# Variants of an antibody Fv against bacterial thioredoxin

A tryptophan on a loop just ahead of the redox-active Cys-Gly-Pro-Cys motif is the most distinctive residue of the site on bacterial thioredoxin examined here.

Target sequence: MSDGKATVSVTDDSFSDDVLSSSTPVLVDFWATWCGPCKMVAPVLEEIATEKAGQLTVAKIDVDANPATARDFQVVSIPTMILFKDGAPVKRIVGAKGKAALLRELADVV

Starting Fv: VH: QITLKESGPTLVKPTQTLTLTCTVSGFSDAGYLDNWIRQPPGKALEWLGVIASSDLIFYNAAFMSRLTITKDNSKNQVVLTMNNMDPVDTATYYCARRIFYPDDEIKAYWGQGTLVTVSS VL: DIQMTQSPSSLSASVGDRVTITCKASQDIGYDLAWYQQKPGKAPKLLIYDASSRATGVPDRFSGSGYGTDFTFTISSLQPEDIATYFCQQYFDPPFTFGQGTKLEIK

Predicted structure:
Amino acid sequence: MSDGKATVSVTDDSFSDDVLSSSTPVLVDFWATWCGPCKMVAPVLEEIATEKAGQLTVAKIDVDANPATARDFQVVSIPTMILFKDGAPVKRIVGAKGKAALLRELADVV
Amino acid sequence: QITLKESGPTLVKPTQTLTLTCTVSGFSDAGYLDNWIRQPPGKALEWLGVIASSDLIFYNAAFMSRLTITKDNSKNQVVLTMNNMDPVDTATYYCARRIFYPDDEIKAYWGQGTLVTVSS
Amino acid sequence: DIQMTQSPSSLSASVGDRVTITCKASQDIGYDLAWYQQKPGKAPKLLIYDASSRATGVPDRFSGSGYGTDFTFTISSLQPEDIATYFCQQYFDPPFTFGQGTKLEIK
């Protein structure tokens, strides 16, 4: 059973299918277990994923387990969120943000 | 069990470049941070920078212009390079690995340290 | 950068005494705080992580508490082998800064 989370985990292997080929926009959160600000943004992302279900997918990728995707999209700090639409990155959000700030960043796409 | 050992020169002249190598033995499949930290004689610990298991790198801004951290995974080594050394950089230099386990346990492993003296 | 202000800078106590050391962060760091023990000529040893969790093998006379900006480290009954310098360190956000240390001596 899932742990009740609305966000989905993706990997280097699943990224193309789950993110780049997705029919909905995908907000991808790049995180690691050692990252304090990443932990503070995680519950905010769960709320957004629930509220925007069907319009936006929120995915998470652990950069320690999945370094290739972080390298491919030049993620050099975490948390970094990248919004993908139609297989292309369309917005990059660097650093932990509150829910209102994230929704403002996403407003012109979702 | 993870062990770390710092190696490199113990005496450097002002303006020269210091290169220190941290050799790590043992494995963890958890996320980790490899830190470089120094301690001038009789003074506080000073954090220099870190390279994560994901290869993300962060530097202390005070040293950023002359500090480089690199990693050689084939040799399980982390390398500190510090340009333009000055007598105030005299310190014991440590590498340390912090491991973040899924059960929220954190472990820290430190090398024994190496004293680097910067003098004419 | 997050500054860590530790007090006192030195402390003298007797065997059996309760010892308290504090650490204040310049911004909210949640629980991302460690306490280290460093004996002369040795590398630091992790005692407490996540503000209050005791590292494996650390005696239960060592404890920590706090959240956000104000943190406390306590030795409930000082032992002769506890002579050391004690440091806090935040690991919420780089640079992962240290407090200036507290040198603990036995009277």
């Amino acid at each position: 059973m899932s742990d009740g989370k609305a966000t989905v985990s993706v990997t280097d292997d699943s990224f193309s299918d789950d993110v780049l080929s997705s029919s909905t926009p995908v907000l991808v959160d790049f995180w690691a277990t050692w990252c304090g600000p990443c932990k503070m943004v995680a519950p905010v992302l769960e709320e957004i994923a629930t509220e925007k279900a069907g319009q936006l997918t929120v995915a998470k990728i652990d950069v320690d387990a999945n370094p290739a995707t972080a390298r491919d999209f030049q993620v050099v700090s975490i948390p970094t969120m990248i919004l993908f639409k139609d297989g292309a990155p369309v917005k990059r959000i660097v650093g932990a943000k509150g829910k209102a700030a994230l929704l403002r960043e996403l407003a012109d796409v979702v | 069990q993870i062990t770390l050992k710092e190696s490199g020169p113990t005496l450097v002249k002002p303006t020269q470049t210091l290169t220190l190598t941290c050799t790590v033995s043992g494995f963890s499949d958890a996320g980790y941070l490899d830190n470089w930290i120094r301690q001038p004689p009789g003074k506080a610990l000073e954090w220099l920078g870190v390279i994560a298991s994901s290869d993300l790198i962060f530097y202390n801004a005070a040293f950023m212009s002359r500090l480089t951290i690199t990693k050689d995974n084939s040799k399980n080594q982390v390398v500190l390079t510090m340009n333009n050394m000055d007598p105030v950089d005299t310190a014991t230099y440590y590498c340390a690995r912090r491991i973040f386990y899924p059960d929220d346990e954190i472990k820290a492993y430190w090398g024994q340290g190496t004293l680097v003296t910067v003098s004419s | 950068d997050i500054q860590m202000t530790q007090s006192p800078s030195s402390l003298s106590a007797s065997v059996g005494d309760r010892v308290t050391i504090t650490c204040k962060a310049s911004q909210d760091i949640g629980y991302d705080l460690a306490w280290y023990q460093q004996k002369p000529g040795k590398a630091p040893k992790l005692l407490i992580y996540d503000a209050s969790s005791r590292a494996t093998g650390v005696p239960d006379r060592f404890s920590g508490s706090g959240y956000g900006t104000d943190f406390t480290f306590t030795i409930s009954s000082l032992q002769p082998e506890d002579i050391a310098t004690y440091f806090c360190q935040q690991y919420f956000d780089p640079p992962f800064t240290f407090g200036q240390g507290t040198k603990l001596e036995i009277k």

All structures and outcomes were computed rather than measured, with each change in binding reflecting how a structure prediction model rated the variant's interface. Binder residues are marked VH or VL, and unmarked residues belong to thioredoxin. Numbering is sequential along each chain and follows no antibody scheme.

In the starting model, VH Leu33, Ala52, Leu56, Phe58 and Phe100 gathered around the target's Trp34, while VH Ser53 and Ser54 hydrogen-bonded to its Asp64. VL Phe92 and Asp93 lay against the target helix carrying Pro37, and VL Asp32 formed a salt bridge with Lys39. Each variant was built on the best design so far, called the incumbent, and compared with it.

## 1. VL Phe92 to Tyr

With VL Phe92 edited to Tyr, predicted binding weakened relative to the incumbent. This CDR-L3 phenylalanine had rested on Gly36, Pro37 and Met40, a largely nonpolar stretch of helix. The variant could not be placed reliably, so a cost for bringing a hydroxyl onto that surface remained an inference.

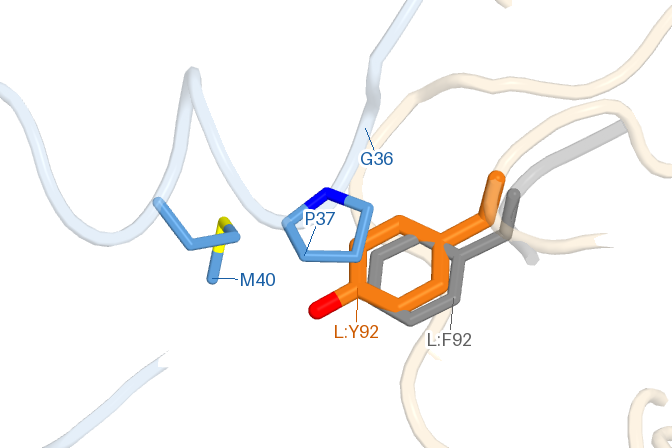
VL Phe92 to Tyr beside Gly36, Pro37 and Met40, with the old side chain in gray, the new one in orange and target residues in blue. Only one of the repeated predictions is pictured each time, with dashes for its possible hydrogen bonds; some don't hold up in repeat predictions, and the text doesn't count them.

## 2. VH Ser53 to Tyr

When it came to VH Ser53 to Tyr, modelled binding got worse. The serine, in CDR-H2, had hydrogen-bonded to Asp64. No dependable pose emerged for the tyrosine, whose broad, rigid ring may have been awkward to fit beside that loop.

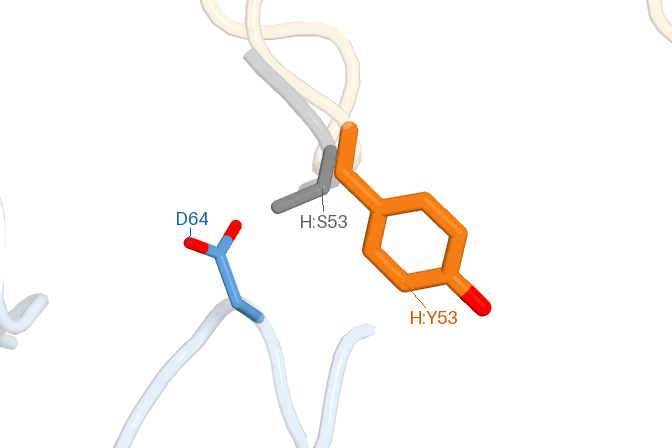
VH Ser53 to Tyr, shown with the target's Asp64.

## 3. VH Leu56 to Glu

Introducing VH Leu56 to Glu brought a large decline in predicted binding. The CDR-H2 leucine had nestled against Trp34, Val76 and Ile78. The variant's binding mode was uncertain, but a carboxylate among these hydrophobic side chains would probably shed water with little compensation.

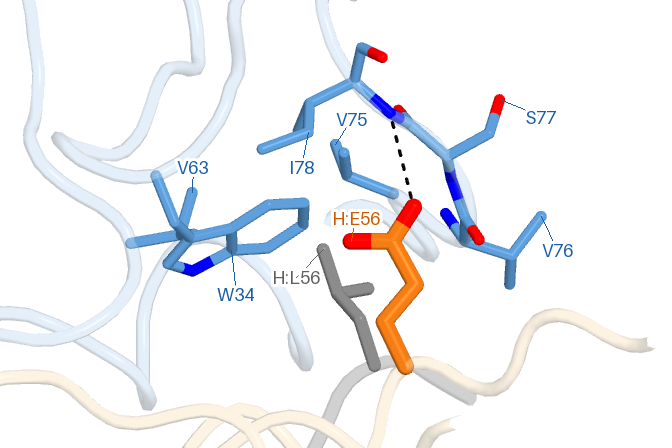
VH Leu56 to Glu among the target's Trp34, Val63, Val75, Val76, Ser77 and Ile78.

## 4. VH Leu56 to Val

Against the incumbent, the VH Leu56 to Val variant lost heavily on predicted affinity. It gave no trustworthy pose. Valine is nonpolar but shorter than leucine and branched nearer the backbone, which suggested that spanning Trp34, Val76 and Ile78 took reach and shape as well as hydrophobicity.

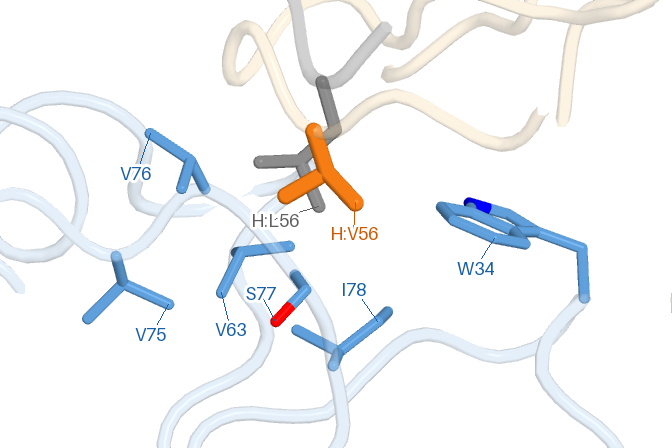
VH Leu56 to Val among the target's Trp34, Val63, Val75, Val76, Ser77 and Ile78.

## 5. VH Phe58 to Tyr

For VH Phe58 to Tyr, the prediction was improved binding relative to the incumbent. The CDR-H2 ring kept its contact with Trp34, and as tyrosine it also met Ser77 and hydrogen-bonded to the backbone of Ile78. Loops often leave backbone groups free to pair, and satisfying one without giving up aromatic packing plausibly explained the gain. The edit was carried forward.

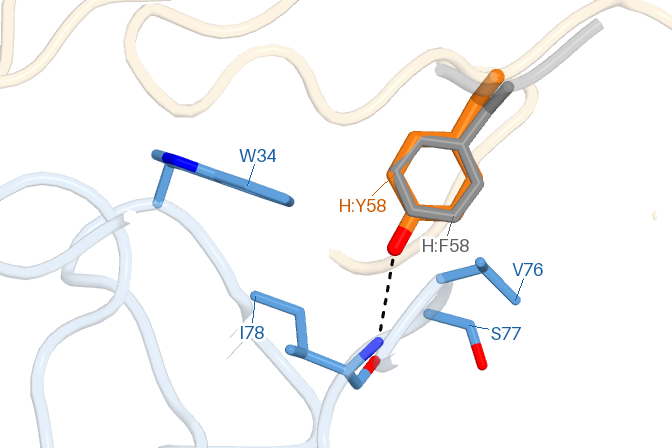
VH Phe58 to Tyr with the target's Trp34, Val76, Ser77 and Ile78.

## 6. VH Tyr32 to Arg and VH Ser54 to Lys

When VH Tyr32 to Arg was paired with VH Ser54 to Lys, computed binding got much worse. VH Tyr32, in CDR-H1, had only grazed Asp64. VH Ser54, in CDR-H2, had sat against Val63 and Asp64, hydrogen-bonding to the aspartate through both backbone and side chain. Disrupting that close fit seemed the likelier cause, but the pose was unresolved and the edits were not separated.

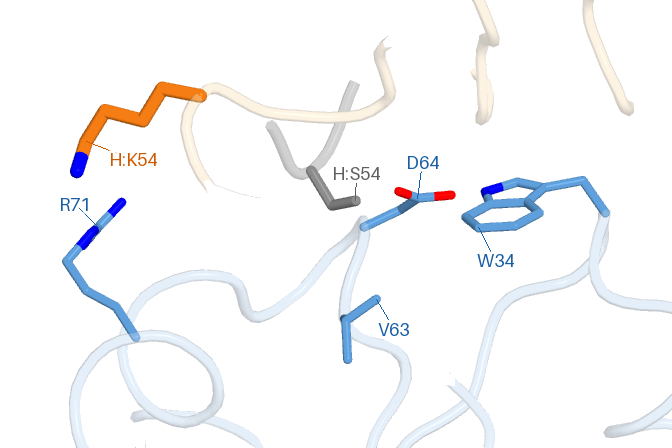
VH Ser54 to Lys, with the variant laid onto the earlier design's pose, near the target's Trp34, Val63, Asp64 and Arg71.

## 7. VH Gly31 to Ser

Introducing VH Gly31 to Ser gave an improvement in predicted binding. The CDR-H1 glycine had scarcely reached Asp64, whereas serine packed against it and formed a hydrogen bond. A small hydroxyl donor appeared to suit the carboxylate without crowding its other partners. This variant became the incumbent.

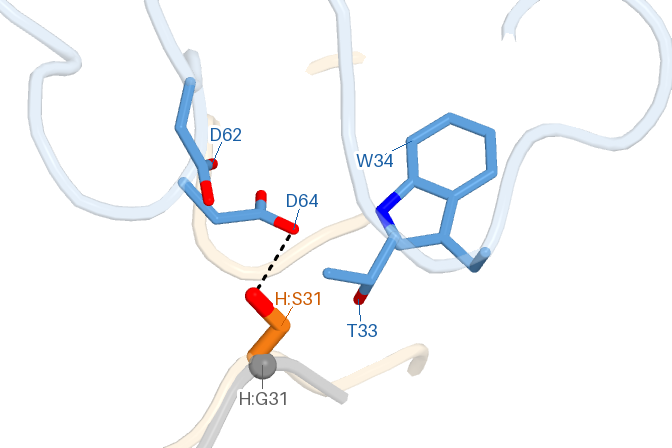
VH Gly31 to Ser with the target's Thr33, Trp34, Asp62 and Asp64.

## 8. VL Phe92 to Met

Against the incumbent, the VL Phe92 to Met variant lost on modelled affinity. Methionine still covered Gly36, Pro37 and Met40, but a backbone-to-backbone hydrogen bond with Gly36, present in the incumbent, was gone. Since tyrosine had also fared worse, the helix seemed to prefer a rigid, wholly nonpolar ring, which may have held CDR-L3 in position for that bond.

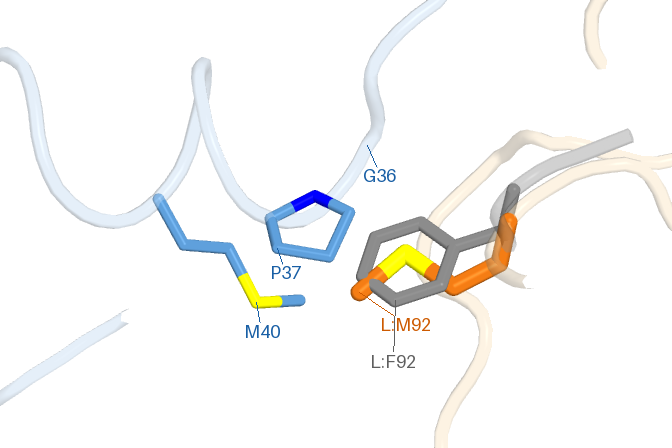
VL Phe92 to Met beside the target's Gly36, Pro37 and Met40.

## 9. VH Ser53 to Lys and VH Leu56 to Val

With VH Ser53 to Lys and VH Leu56 to Val together, predicted binding weakened sharply. The lysine lay against Asp64 without the serine's hydrogen bond. The valine lost Ile78 and only brushed Trp34 and Val76, and the Fv shifted on the target. Valine alone had been very costly in variant 4, so it could account for the decline, leaving the lysine's effect unknown.

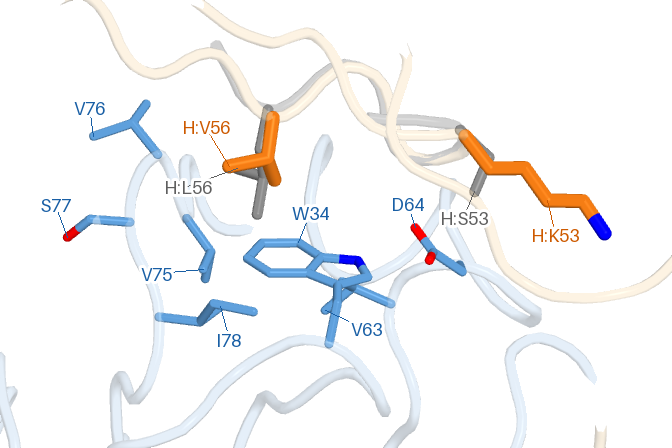
VH Leu56 to Val and VH Ser53 to Lys with the target's Trp34, Val63, Asp64, Val75, Val76, Ser77 and Ile78.

## 10. VH Ser31 to Gly and VH Ala52 to Leu

As for VH Ser31 to Gly combined with VH Ala52 to Leu, expected binding got far worse. The first edit removed the hydroxyl that had bonded to Asp64, reversing variant 7. The second enlarged a CDR-H2 side chain already touching Trp34, possibly crowding the indole. With no reliable structure for the pair, neither edit's share of the loss could be established.

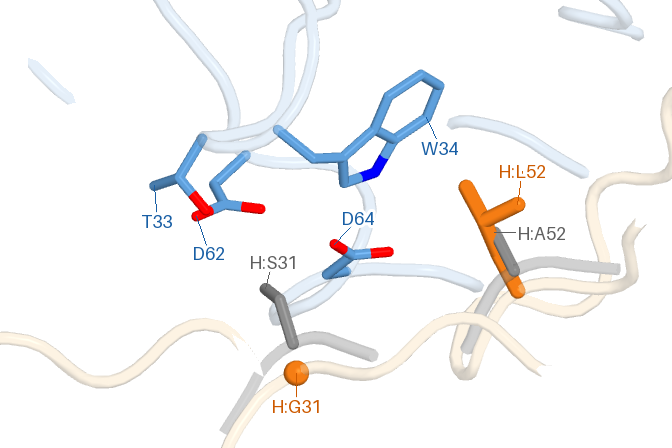
VH Ser31 to Gly and VH Ala52 to Leu with the target's Thr33, Trp34, Asp62 and Asp64.

## 11. VH Ser53 to Lys and VL Tyr31 to Asp

Introducing VH Ser53 to Lys with VL Tyr31 to Asp produced a large improvement in predicted binding. The lysine again traded a hydrogen bond for packing against Asp64, this time with VH Leu56 intact. VL position 31, in CDR-L1, made no lasting target contact as either residue.

A positive charge near Asp64 may have helped, although no salt bridge was seen, and the new aspartate may have acted indirectly. The contacts did not explain so large a gain, and neither edit could be credited alone. Both were carried forward.

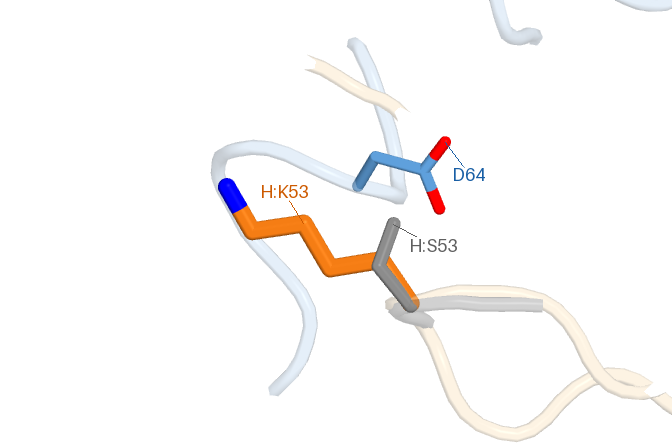
VH Ser53 to Lys, shown with the target's Asp64.

## 12. VL Asp93 to Thr

Against the incumbent, the VL Asp93 to Thr variant roughly tied on predicted affinity. Both residues leaned on Pro37 from CDR-L3, suggesting that this contact did not depend on a negative charge. The aspartate was retained.

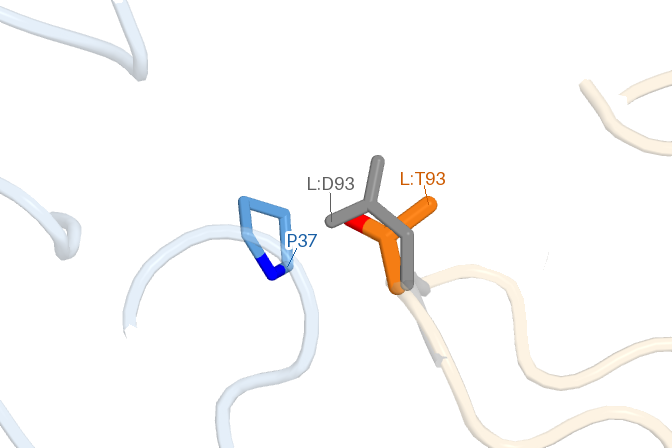
VL Asp93 to Thr next to the target's Pro37.

## 13. VH Ala52 to His

For VH Ala52 to His, computed binding was greatly weakened relative to the incumbent. Alanine's methyl group had fitted against Trp34, and the histidine variant found no convincing pose. Together with the leucine in variant 10, this pointed to a space too tight for a large side chain.

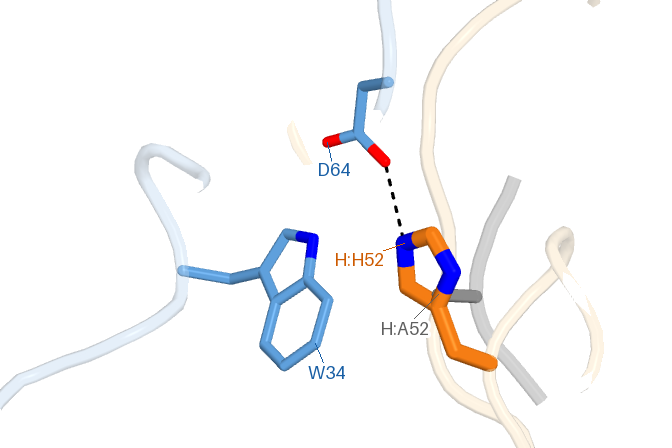
VH Ala52 to His with the target's Trp34 and Asp64.

## 14. VH Ala30 to Gly and VH Asp103 to Ser

When it came to VH Ala30 to Gly with VH Asp103 to Ser, modelled binding stayed about where it was. Neither position, in CDR-H1 and CDR-H3 respectively, engaged the target consistently before or after, which probably explained the tolerance. Neither edit was kept.

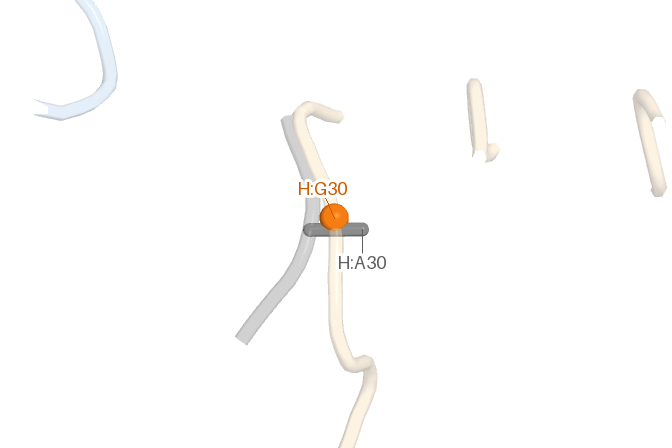
VH Ala30 to Gly, with no target residue near enough to be drawn.

## 15. VH Arg98 to Met

Introducing VH Arg98 to Met gave no appreciable shift in predicted binding. Neither side chain at this CDR-H3 position held a contact with thioredoxin, so the charge appeared to matter little to the interface. The incumbent stood.

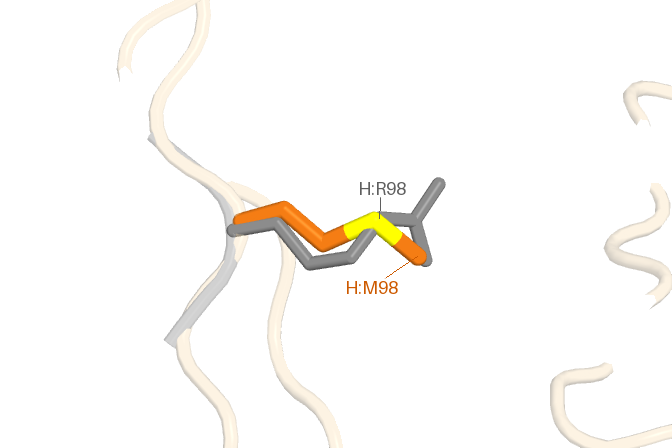
VH Arg98 to Met, with no target residue close enough to show.

## 16. VH Tyr58 to Gly

Against the incumbent, the VH Tyr58 to Gly variant lost on computed affinity. Removing the side chain abolished the packing against Trp34 and Ser77 and the hydrogen bond to the Ile78 backbone. Read alongside variant 5, this supported a role for the ring in both covering the tryptophan and positioning the hydroxyl.

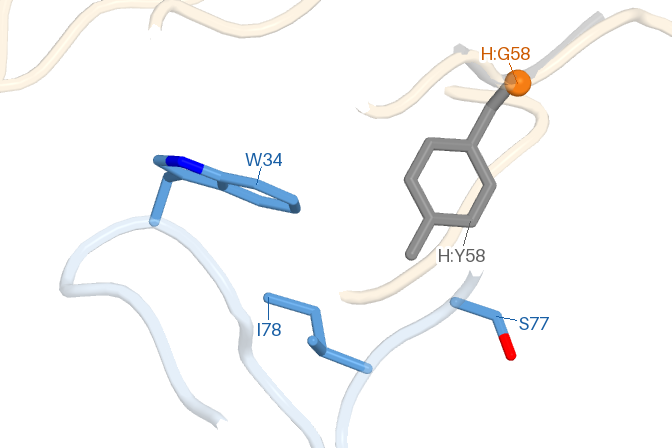
VH Tyr58 to Gly with the target's Trp34, Ser77 and Ile78.

## 17. VH Tyr32 to Lys

With VH Tyr32 edited to Lys, predicted binding was essentially unchanged. Both residues merely skimmed Trp34 and Asp64, and the tyrosine was retained. Tolerance of a positive charge here added weight to the inference that VH Ser54 to Lys had driven the loss in variant 6.

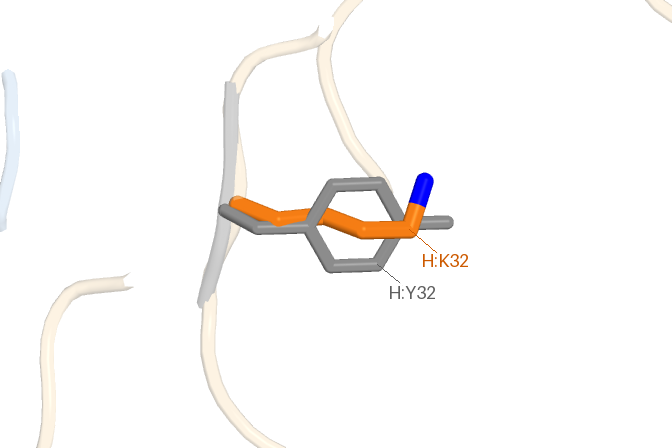
VH Tyr32 to Lys, with no target residue within drawing range.

## The best design and what the target favored

Variant 11 ranked best overall, with predicted binding far better than that of the starting Fv. It carried VH Gly31 to Ser, VH Ser53 to Lys, VH Phe58 to Tyr and VL Tyr31 to Asp, and its interface was modelled with confidence.

Final Fv: VH: QITLKESGPTLVKPTQTLTLTCTVSGFSDASYLDNWIRQPPGKALEWLGVIAKSDLIYYNAAFMSRLTITKDNSKNQVVLTMNNMDPVDTATYYCARRIFYPDDEIKAYWGQGTLVTVSS VL: DIQMTQSPSSLSASVGDRVTITCKASQDIGDDLAWYQQKPGKAPKLLIYDASSRATGVPDRFSGSGYGTDFTFTISSLQPEDIATYFCQQYFDPPFTFGQGTKLEIK

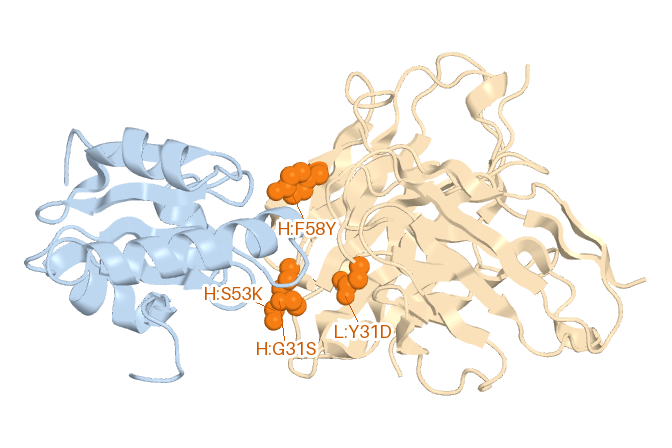
The whole final complex, with thioredoxin in pale blue, the Fv in pale orange and side chains that differ from the start as orange spheres.

The predictions favored a close, largely nonpolar enclosure for Trp34: a small alanine at VH 52, a leucine at VH 56 reaching Val76 and Ile78, and a tyrosine at VH 58 bonding to the Ile78 backbone. VH Leu33 and VH Phe100 completed it but were not varied.

Around Asp64, they favored small hydrogen-bonding serines at VH 31 and VH 54, although the latter was replaced only in a paired edit. Lysine at VH 53 was favored in combination with aspartate at VL 31. On the helix, phenylalanine was preferred at VL 92, alongside the untested salt bridge from VL Asp32 to Lys39, while VL 93 accepted aspartate or threonine.

The edits at VH 30, 98 and 103, and lysine at VH 32, made little predicted difference. The choices to avoid, by these predictions, were bulk at VH 52, tyrosine at VH 53, an acidic or shortened side chain at VH 56, loss of the ring at VH 58, tyrosine or methionine at VL 92, and probably lysine at VH 54.